User: The target is a DUF982 domain-containing protein from a Caulobacteraceae bacterium.

Target sequence: MPIQRAYIALISWIDGDVEDADELRVFAESAESAKTLAREIWLRTKAPLWPTCRITSVEAFPPTRLSSLA

Starting minibinder: PPLSPADLAKIEAQLGKLRRLLIARVLKVGRKNGVSDPDDLQDVAQDAYASFLASGADLRDDAAFRRAFQAQKPRILRLIRAIRRRQ

The two are predicted to dock like this:
């Protein structure tokens, strides 16, 4: 197995006039792999409950920097 | 009058939503424009966060929240482009 690292993934979505983002922690080989995995998890778990939501972006980053807005 | 527990919970939820949306937007725009330095991206996100709060939008008002957040999109793009030009 290639080395896996923790990522925070943010899945931005819209549903009519509502815009939000969900946050997932995933383990992956890269930020790109983390984005793919997070999209798959979101589509499996949230989309069936909220079928009118549409993903507008997926981004991923290591958990230490950008999570500290104040 | 003091804020109710429900008001405080809504405000806390909306601040979390704002943080997630701003970080996501900054990462998206940064990636599309060749800006990846985490310190630069942090600075842009913090600037947009401060700008949102300075707008005075009532966090409990979903329409006001939406308008104030949308107003940050061109700001984020301008800041990312400025960073790109310095590289």
């Amino acid at each position: 197995m290639p080395i896996q690292r923790a990522y925070i993934a943010l899945i931005s979505w819209i549903d009519g006039d509502v815009e939000d983002a969900d946050e997932l922690r995933v383990f992956a080989e890269s930020a790109e792999s983390a984005k793919t995995l997070a999209r798959e998890i979101w589509l499996r778990t949230k989309a069936p409950l909220w079928p009118t939501c549409r993903i507008t972006s997926v981004e991923a980053f290591p958990p230490t920097r950008l999570s500290s807005l104040a | 009058p003091p804020l109710s527990p429900a008001d405080l919970a809504k405000i806390e939820a909306q601040l979390g939503k704002l943080r997630r949306l701003l970080i996501a937007r900054v990462l998206k725009v940064g990636r599309k424009n060749g800006v990846s330095d985490p310190d630069d991206l942090q600075d842009v996100a913090q600037d947009a966060y401060a700008s949102f709060l300075a707008s005075g939008a009532d966090l409990r008002d979903d329409a006001a929240f939406r308008r104030a957040f949308q107003a940050q999109k061109p700001r984020i793009l301008r800041l990312i482009r400025a960073i790109r030009r310095r590289q």

Every structure and outcome here is a computed prediction, not a laboratory measurement.

Is the binder variant with Q46H and F69W a predicted gain, loss or neutral for binding?

Model: A large predicted loss against the template, meaning the best design so far. His46 still touches target Leu69 but lacks Gln46's hydrogen bond to the target's Ala70 backbone. Trp69 hydrogen-bonds to target Glu19, where Phe69 only packed. Neither swap can be singled out here.

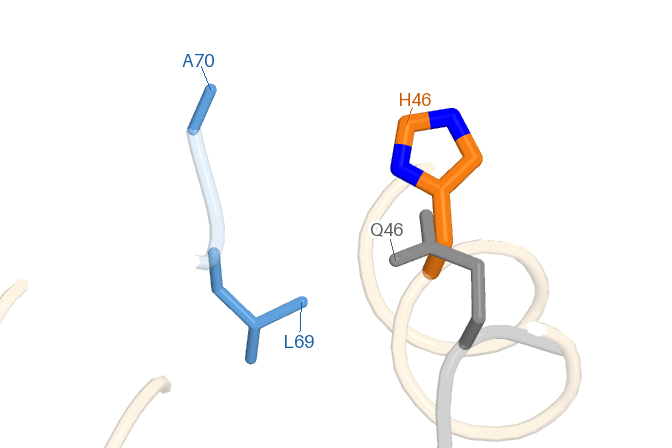
Q46H near Leu69 and Ala70, with the old side chain gray, the new one orange and target residues blue. The close-ups each come from a single predicted structure, whose polar contacts are dashed; the text counts only contacts that most of the models share.

User: Does Q46H alone cost any binding?

Model: Yes, predicted binding falls sharply. The binder no longer settles into a reliable pose, suggesting that a rigid ring fits this second-helix position less well than flexible glutamine.

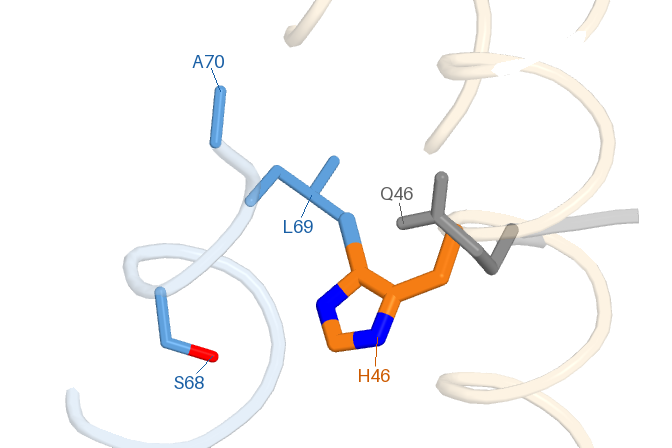
Q46H with target Ser68, Leu69 and Ala70.

User: Would R20K bind better or worse than the template?

Model: Worse, by prediction. On the first helix, Lys20 keeps arginine's packing on target Leu10 and Ala21 and its hydrogen bond to the Ala21 backbone. It loses the salt bridge to target Asp20, so preserving the charge does not preserve the pairing.

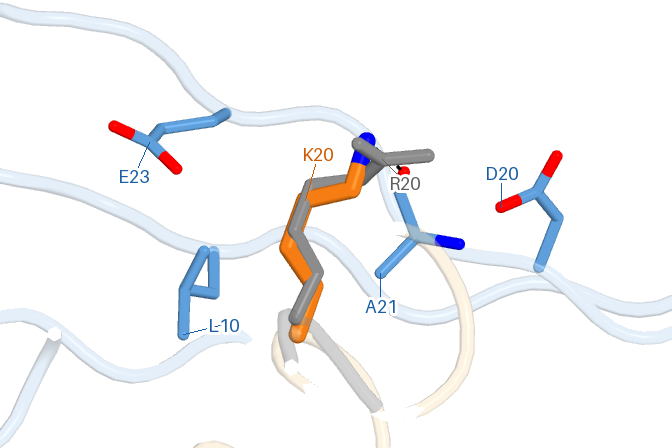
R20K with target Leu10, Asp20, Ala21 and Glu23.

User: Does L21F with Q70I impair binding?

Model: Yes, predicted binding is badly impaired. Phe21 adds target Ala21 to leucine's contacts with Glu19 and Asp20. But Ile70 cannot make Gln70's hydrogen bond to target Glu19, and binder Lys73 loses its salt bridge there too. Leaving that carboxylate short of partners may hurt.

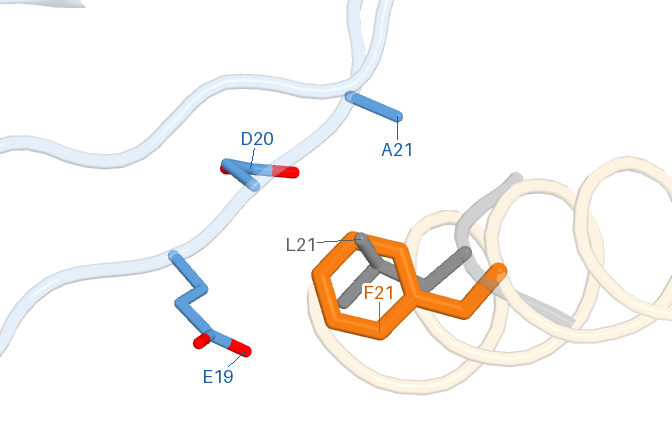
L21F with target Glu19, Asp20 and Ala21.

User: Suppose someone swaps in Q42S, F69W and R85A. Is that an upgrade?

Model: Yes, a predicted upgrade, and it becomes the template. Trp69's ring NH can hydrogen-bond to target Glu19, which phenylalanine cannot do. Ser42 only grazes target Leu66, where glutamine packed, and position 85 has no lasting contact either way. The new bond is a plausible cause, but no swap is isolated. Binder Gln46 loses its bond to target Ala70, so that bond seems dispensable.

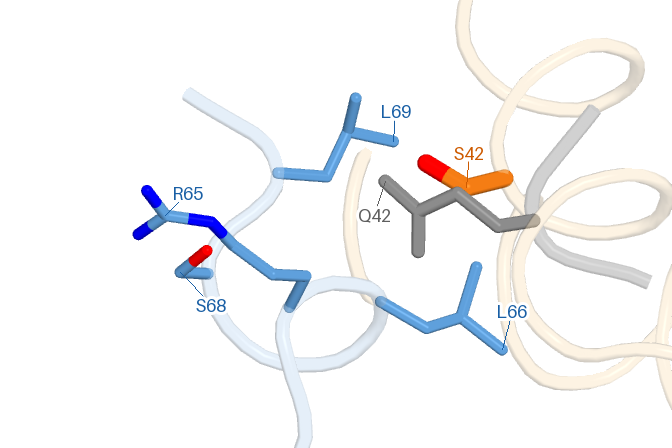
Q42S with target Arg65, Leu66, Ser68 and Leu69.

User: How would you label R19F: gain, loss or neutral?

Model: A large predicted loss. Binder Arg19 forms a salt bridge with target Glu23, hydrogen-bonds to the Ser67 backbone and packs on Leu69. Phe19 holds no contact and the binder docks differently, suggesting that arginine helps fix the pose.

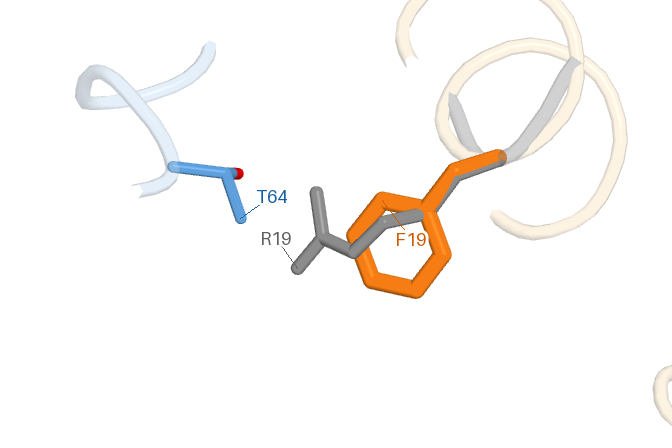
R19F near target Thr64, with the old binder laid onto the new pose.

User: Is there a binding cost to R20N with L41Q?

Model: No, predicted binding holds about level, and the template stays. Asn20 keeps the bond to the target's Ala21 backbone but gives up the Asp20 salt bridge and Asp22 packing. Gln41 hydrogen-bonds to target Arg65, whereas leucine only brushed Leu66. These effects may cancel.

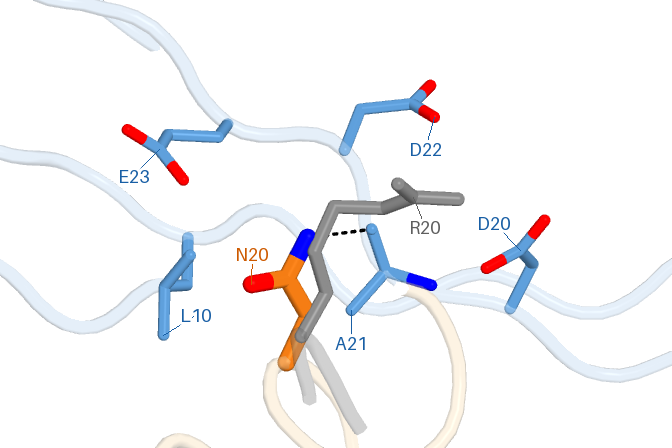
R20N with target Leu10, Asp20, Ala21, Asp22 and Glu23.

User: I'm considering ordering A45V with R66Y. Better or worse?

Model: Much worse in the prediction, with no dependable pose. In the template, Ala45 rests against target Leu69 and Arg66 against target Asp17. Valine may crowd the first site, or the second may miss its positive charge.

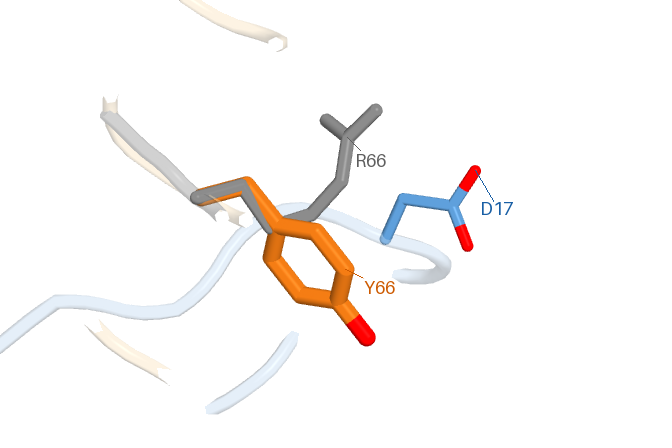
R66Y near target Asp17, with the variant laid onto the template's pose.

User: Do K17H, R19T and Y49I together impair binding?

Model: Yes, severely; the prediction finds no convincing pose. The replaced Lys17, Arg19 and Tyr49 hydrogen-bond to the target backbone at Glu19, Ser67 and Ala70, respectively. Shorter side chains may not reach, though the blame cannot be divided.

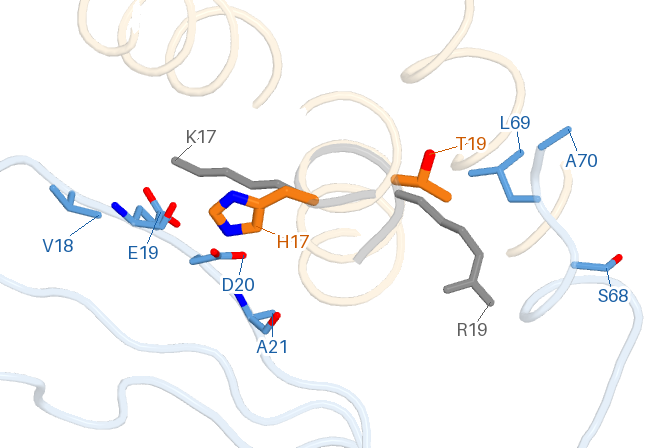
K17H and R19T near target Val18 to Ala21 and Ser68 to Ala70, with the variant laid onto the template's pose.

User: Would S42Y with Q70N be an upgrade?

Model: Yes, predicted binding improves, making this the template. Tyr42 lays its broad ring against target Arg65 and Leu69, far more surface than serine offers. Asn70 gives up glutamine's hydrogen bond and hardly reaches target Glu19. Elsewhere, binder Asp39 pairs with target Arg65, and binder Arg31 bonds to the target's Ala60 backbone. Tyrosine looks the likelier contributor, but the swaps come together.

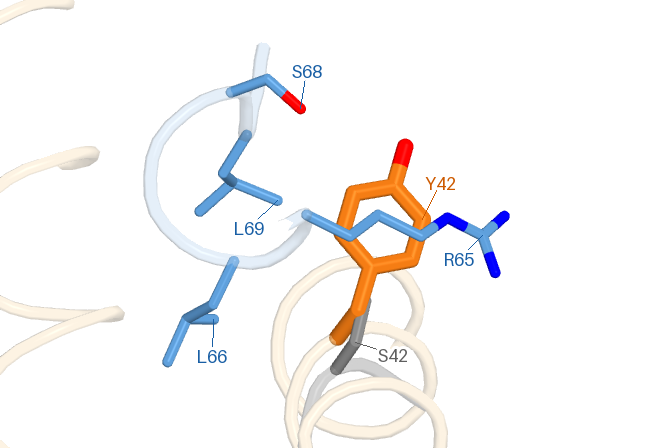
S42Y with target Arg65, Leu66, Ser68 and Leu69.

User: Gain, loss or neutral for R20K with L21F?

Model: A predicted loss. Lys20 again misses the salt bridge to target Asp20, along with the packing on Asp22. Phe21 adds contact with target Ala21, evidently without compensating.

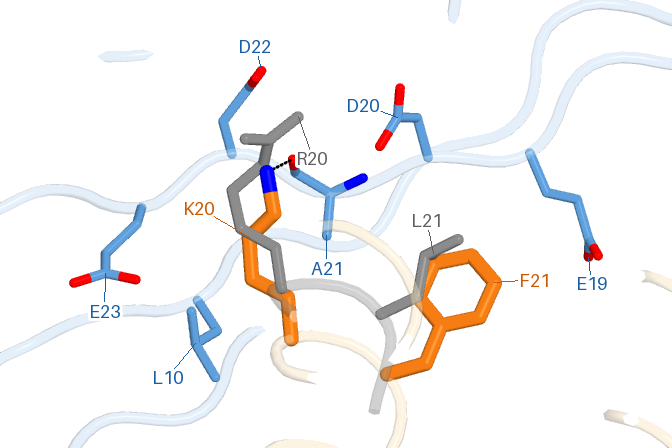
R20K and L21F with target Leu10 and Glu19 to Glu23.

User: Does L27I cost anything?

Model: Yes, some predicted binding is lost. Both side chains pack on target Glu59, Phe61 and Leu66, so the contacts do not explain it. Isoleucine branches close to the backbone and may sit awkwardly in this helix.

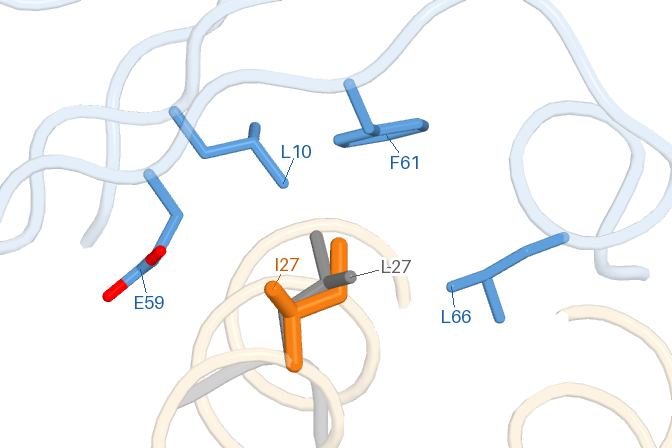
L27I with target Leu10, Glu59, Phe61 and Leu66.

User: Is Y42E expected to bind better or worse?

Model: Worse; predicted binding drops. Glu42 hydrogen-bonds to target Ser68 but abandons tyrosine's packing on Arg65 and Leu69. Binder Ile23 and Ala45 also lose contact with target Leu66 and Leu69, respectively. This patch seems to prefer broad packing to an added polar bond.

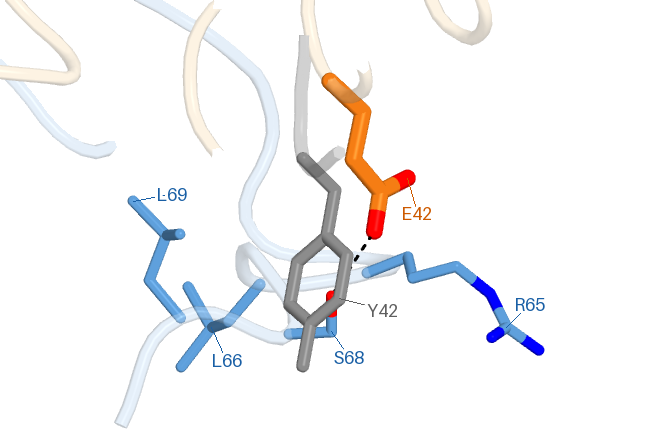
Y42E with target Arg65, Leu66, Ser68 and Leu69.

User: Does combining K17R, Y42E and W69F impair binding?

Model: Yes, predicted binding is greatly impaired. Arg17 keeps lysine's contacts with target Glu19 and Asp20. Glu42 trades tyrosine's contacts for target Leu66 and Ser68, while Phe69 forfeits the hydrogen bond to target Glu19. The drop exceeds that of Y42E alone, implicating at least one of the other swaps.

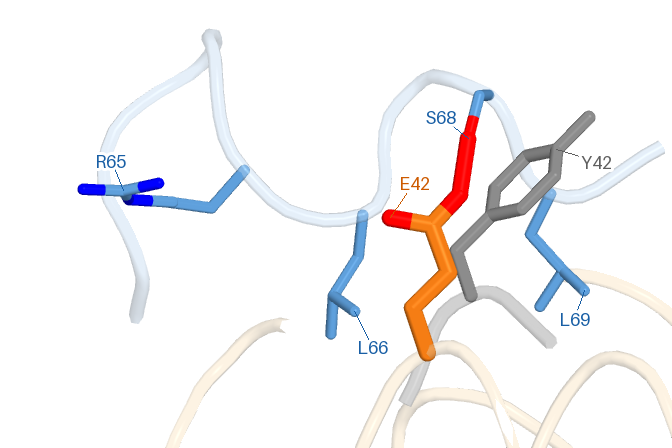
Y42E in the combined variant, with target Arg65, Leu66, Ser68 and Leu69.

User: Suppose R19K and Y42A go in. An upgrade?

Model: No, a predicted downgrade. Lys19 loses arginine's salt bridge to target Glu23 and its backbone bonds to Ser67 and Leu69, probably because a single amine cannot span those partners. Ala42 loses the ring's packing and only skims target Leu66 and Ser68. Either could be responsible.

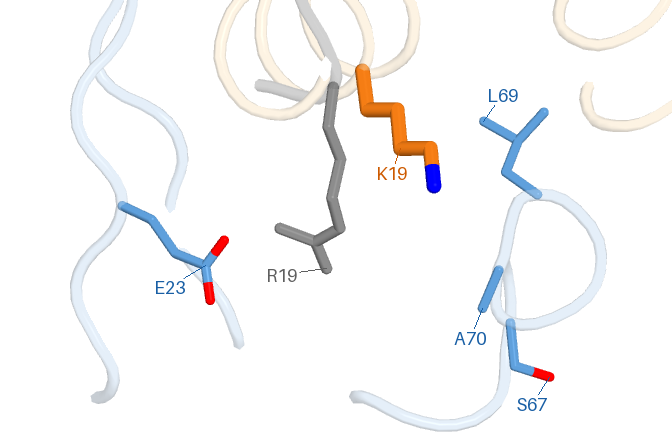
R19K with target Glu23, Ser67, Leu69 and Ala70.

User: What label does R20Y with K28T get?

Model: A large predicted loss, with no trustworthy pose. The template's Arg20 engages the target strand from Asp20 to Asp22, and Lys28 lies against target Glu59. Both swaps remove positive charge beside acidic residues, and tyrosine's bulk may also fit poorly.

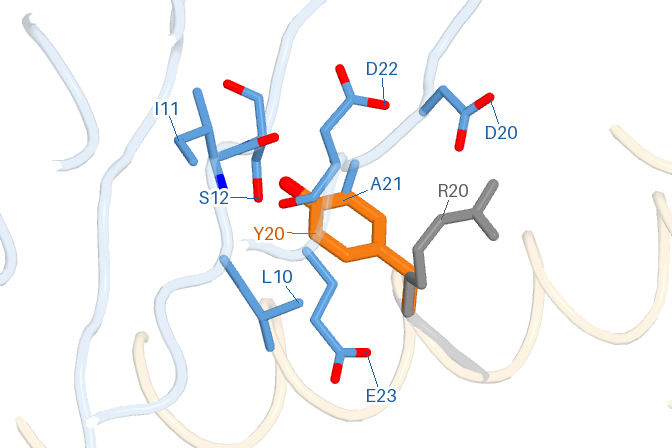
R20Y near target Leu10 to Ser12 and Asp20 to Glu23, with the variant laid onto the template's pose.

User: Does L27A cost any binding?

Model: No, it gains predicted binding and becomes the template. Ala27 still touches target Glu59 and Phe61 but releases Leu66. Binder Leu41 now packs on that leucine, and binder Ile23 reaches target Ser67. A small side chain may let the helices settle more snugly than leucine or isoleucine allows.

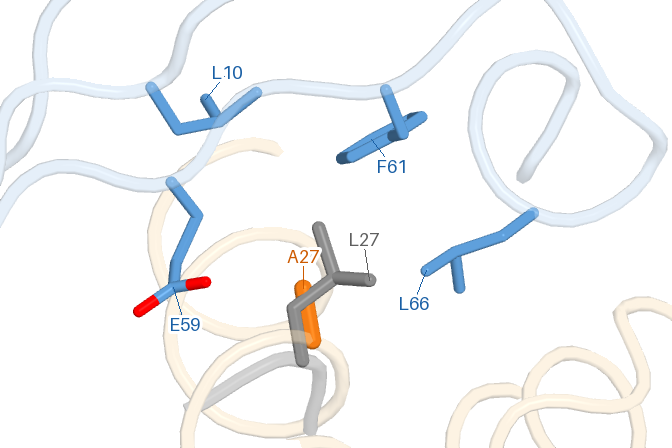
L27A with target Leu10, Glu59, Phe61 and Leu66.

User: Would a variant with I23M, Y42E and D43K bind better or worse?

Model: Far worse, as predicted. Met23 keeps isoleucine's contacts with target Leu10, Phe61, Leu66, Ser67 and Leu69. Glu42 loses tyrosine's packing, and Lys43 drops aspartate's faint contact with target Arg65, putting like charge nearby. Y42E is already unfavorable alone; the others' shares are unclear.

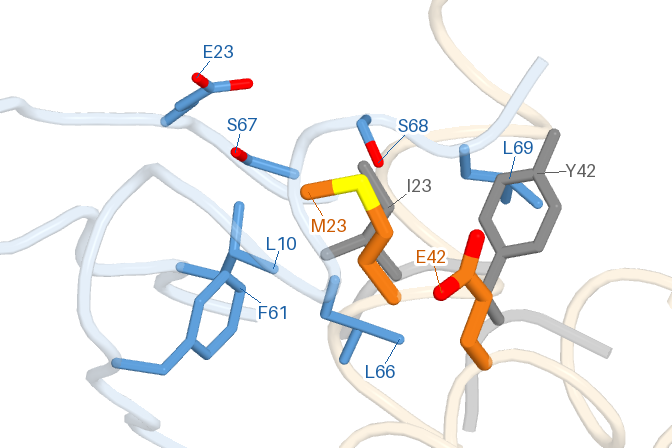
I23M and Y42E with target Leu10, Glu23, Phe61 and Leu66 to Leu69.

User: Does K28R with Y42D impair binding?

Model: Yes, predicted binding suffers heavily. Arg28 packs on target Glu59 just as lysine does. Asp42 bonds to target Ser68 but leaves Arg65, Leu66 and Leu69, and binder Arg19 and Ile23 lose hold of target Ser67. Losing the ring is the likelier cause, though it is not isolated here.

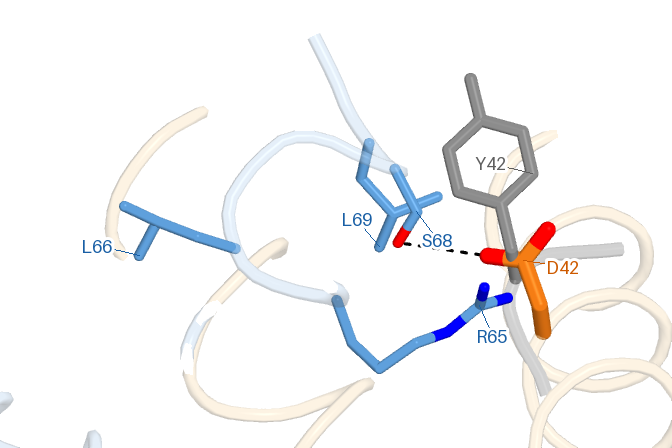
Y42D with target Arg65, Leu66, Ser68 and Leu69.

User: Which design comes out best, and what does this target want?

Model: The best carries L27A, Q42Y, F69W, Q70N and R85A relative to the start. It has a confidently modelled interface and far better predicted binding.

Final sequence: PPLSPADLAKIEAQLGKLRRLLIARVAKVGRKNGVSDPDDLYDVAQDAYASFLASGADLRDDAAFRRAWNAQKPRILRLIRAIRARQ

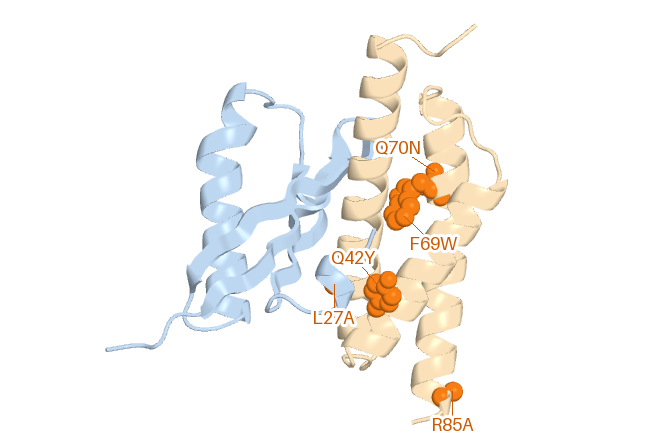
The final complex, with the target pale blue, the binder pale orange and side chains that differ from the start as orange spheres.

The predictions favor polar partners for the target's acidic strand. Binder Arg19 pairs with target Glu23 while also gripping the Ser67 and Leu69 backbone, and binder Arg20 pairs with target Asp20. Binder Lys17, Trp69 and Lys73 gather around target Glu19, although tryptophan's benefit is never tested alone.

On the target's hydrophobic patch of Leu10, Phe61, Leu66 and Leu69, they favor fitted packing: binder Ile23 at the center, a small alanine at 27, and a broad tyrosine at 42 that also covers target Arg65.

They disfavor acidic residues at binder position 42, isoleucine at 27, histidine at 46, phenylalanine at 19, and lysine standing in for arginine at 20 and probably at 19.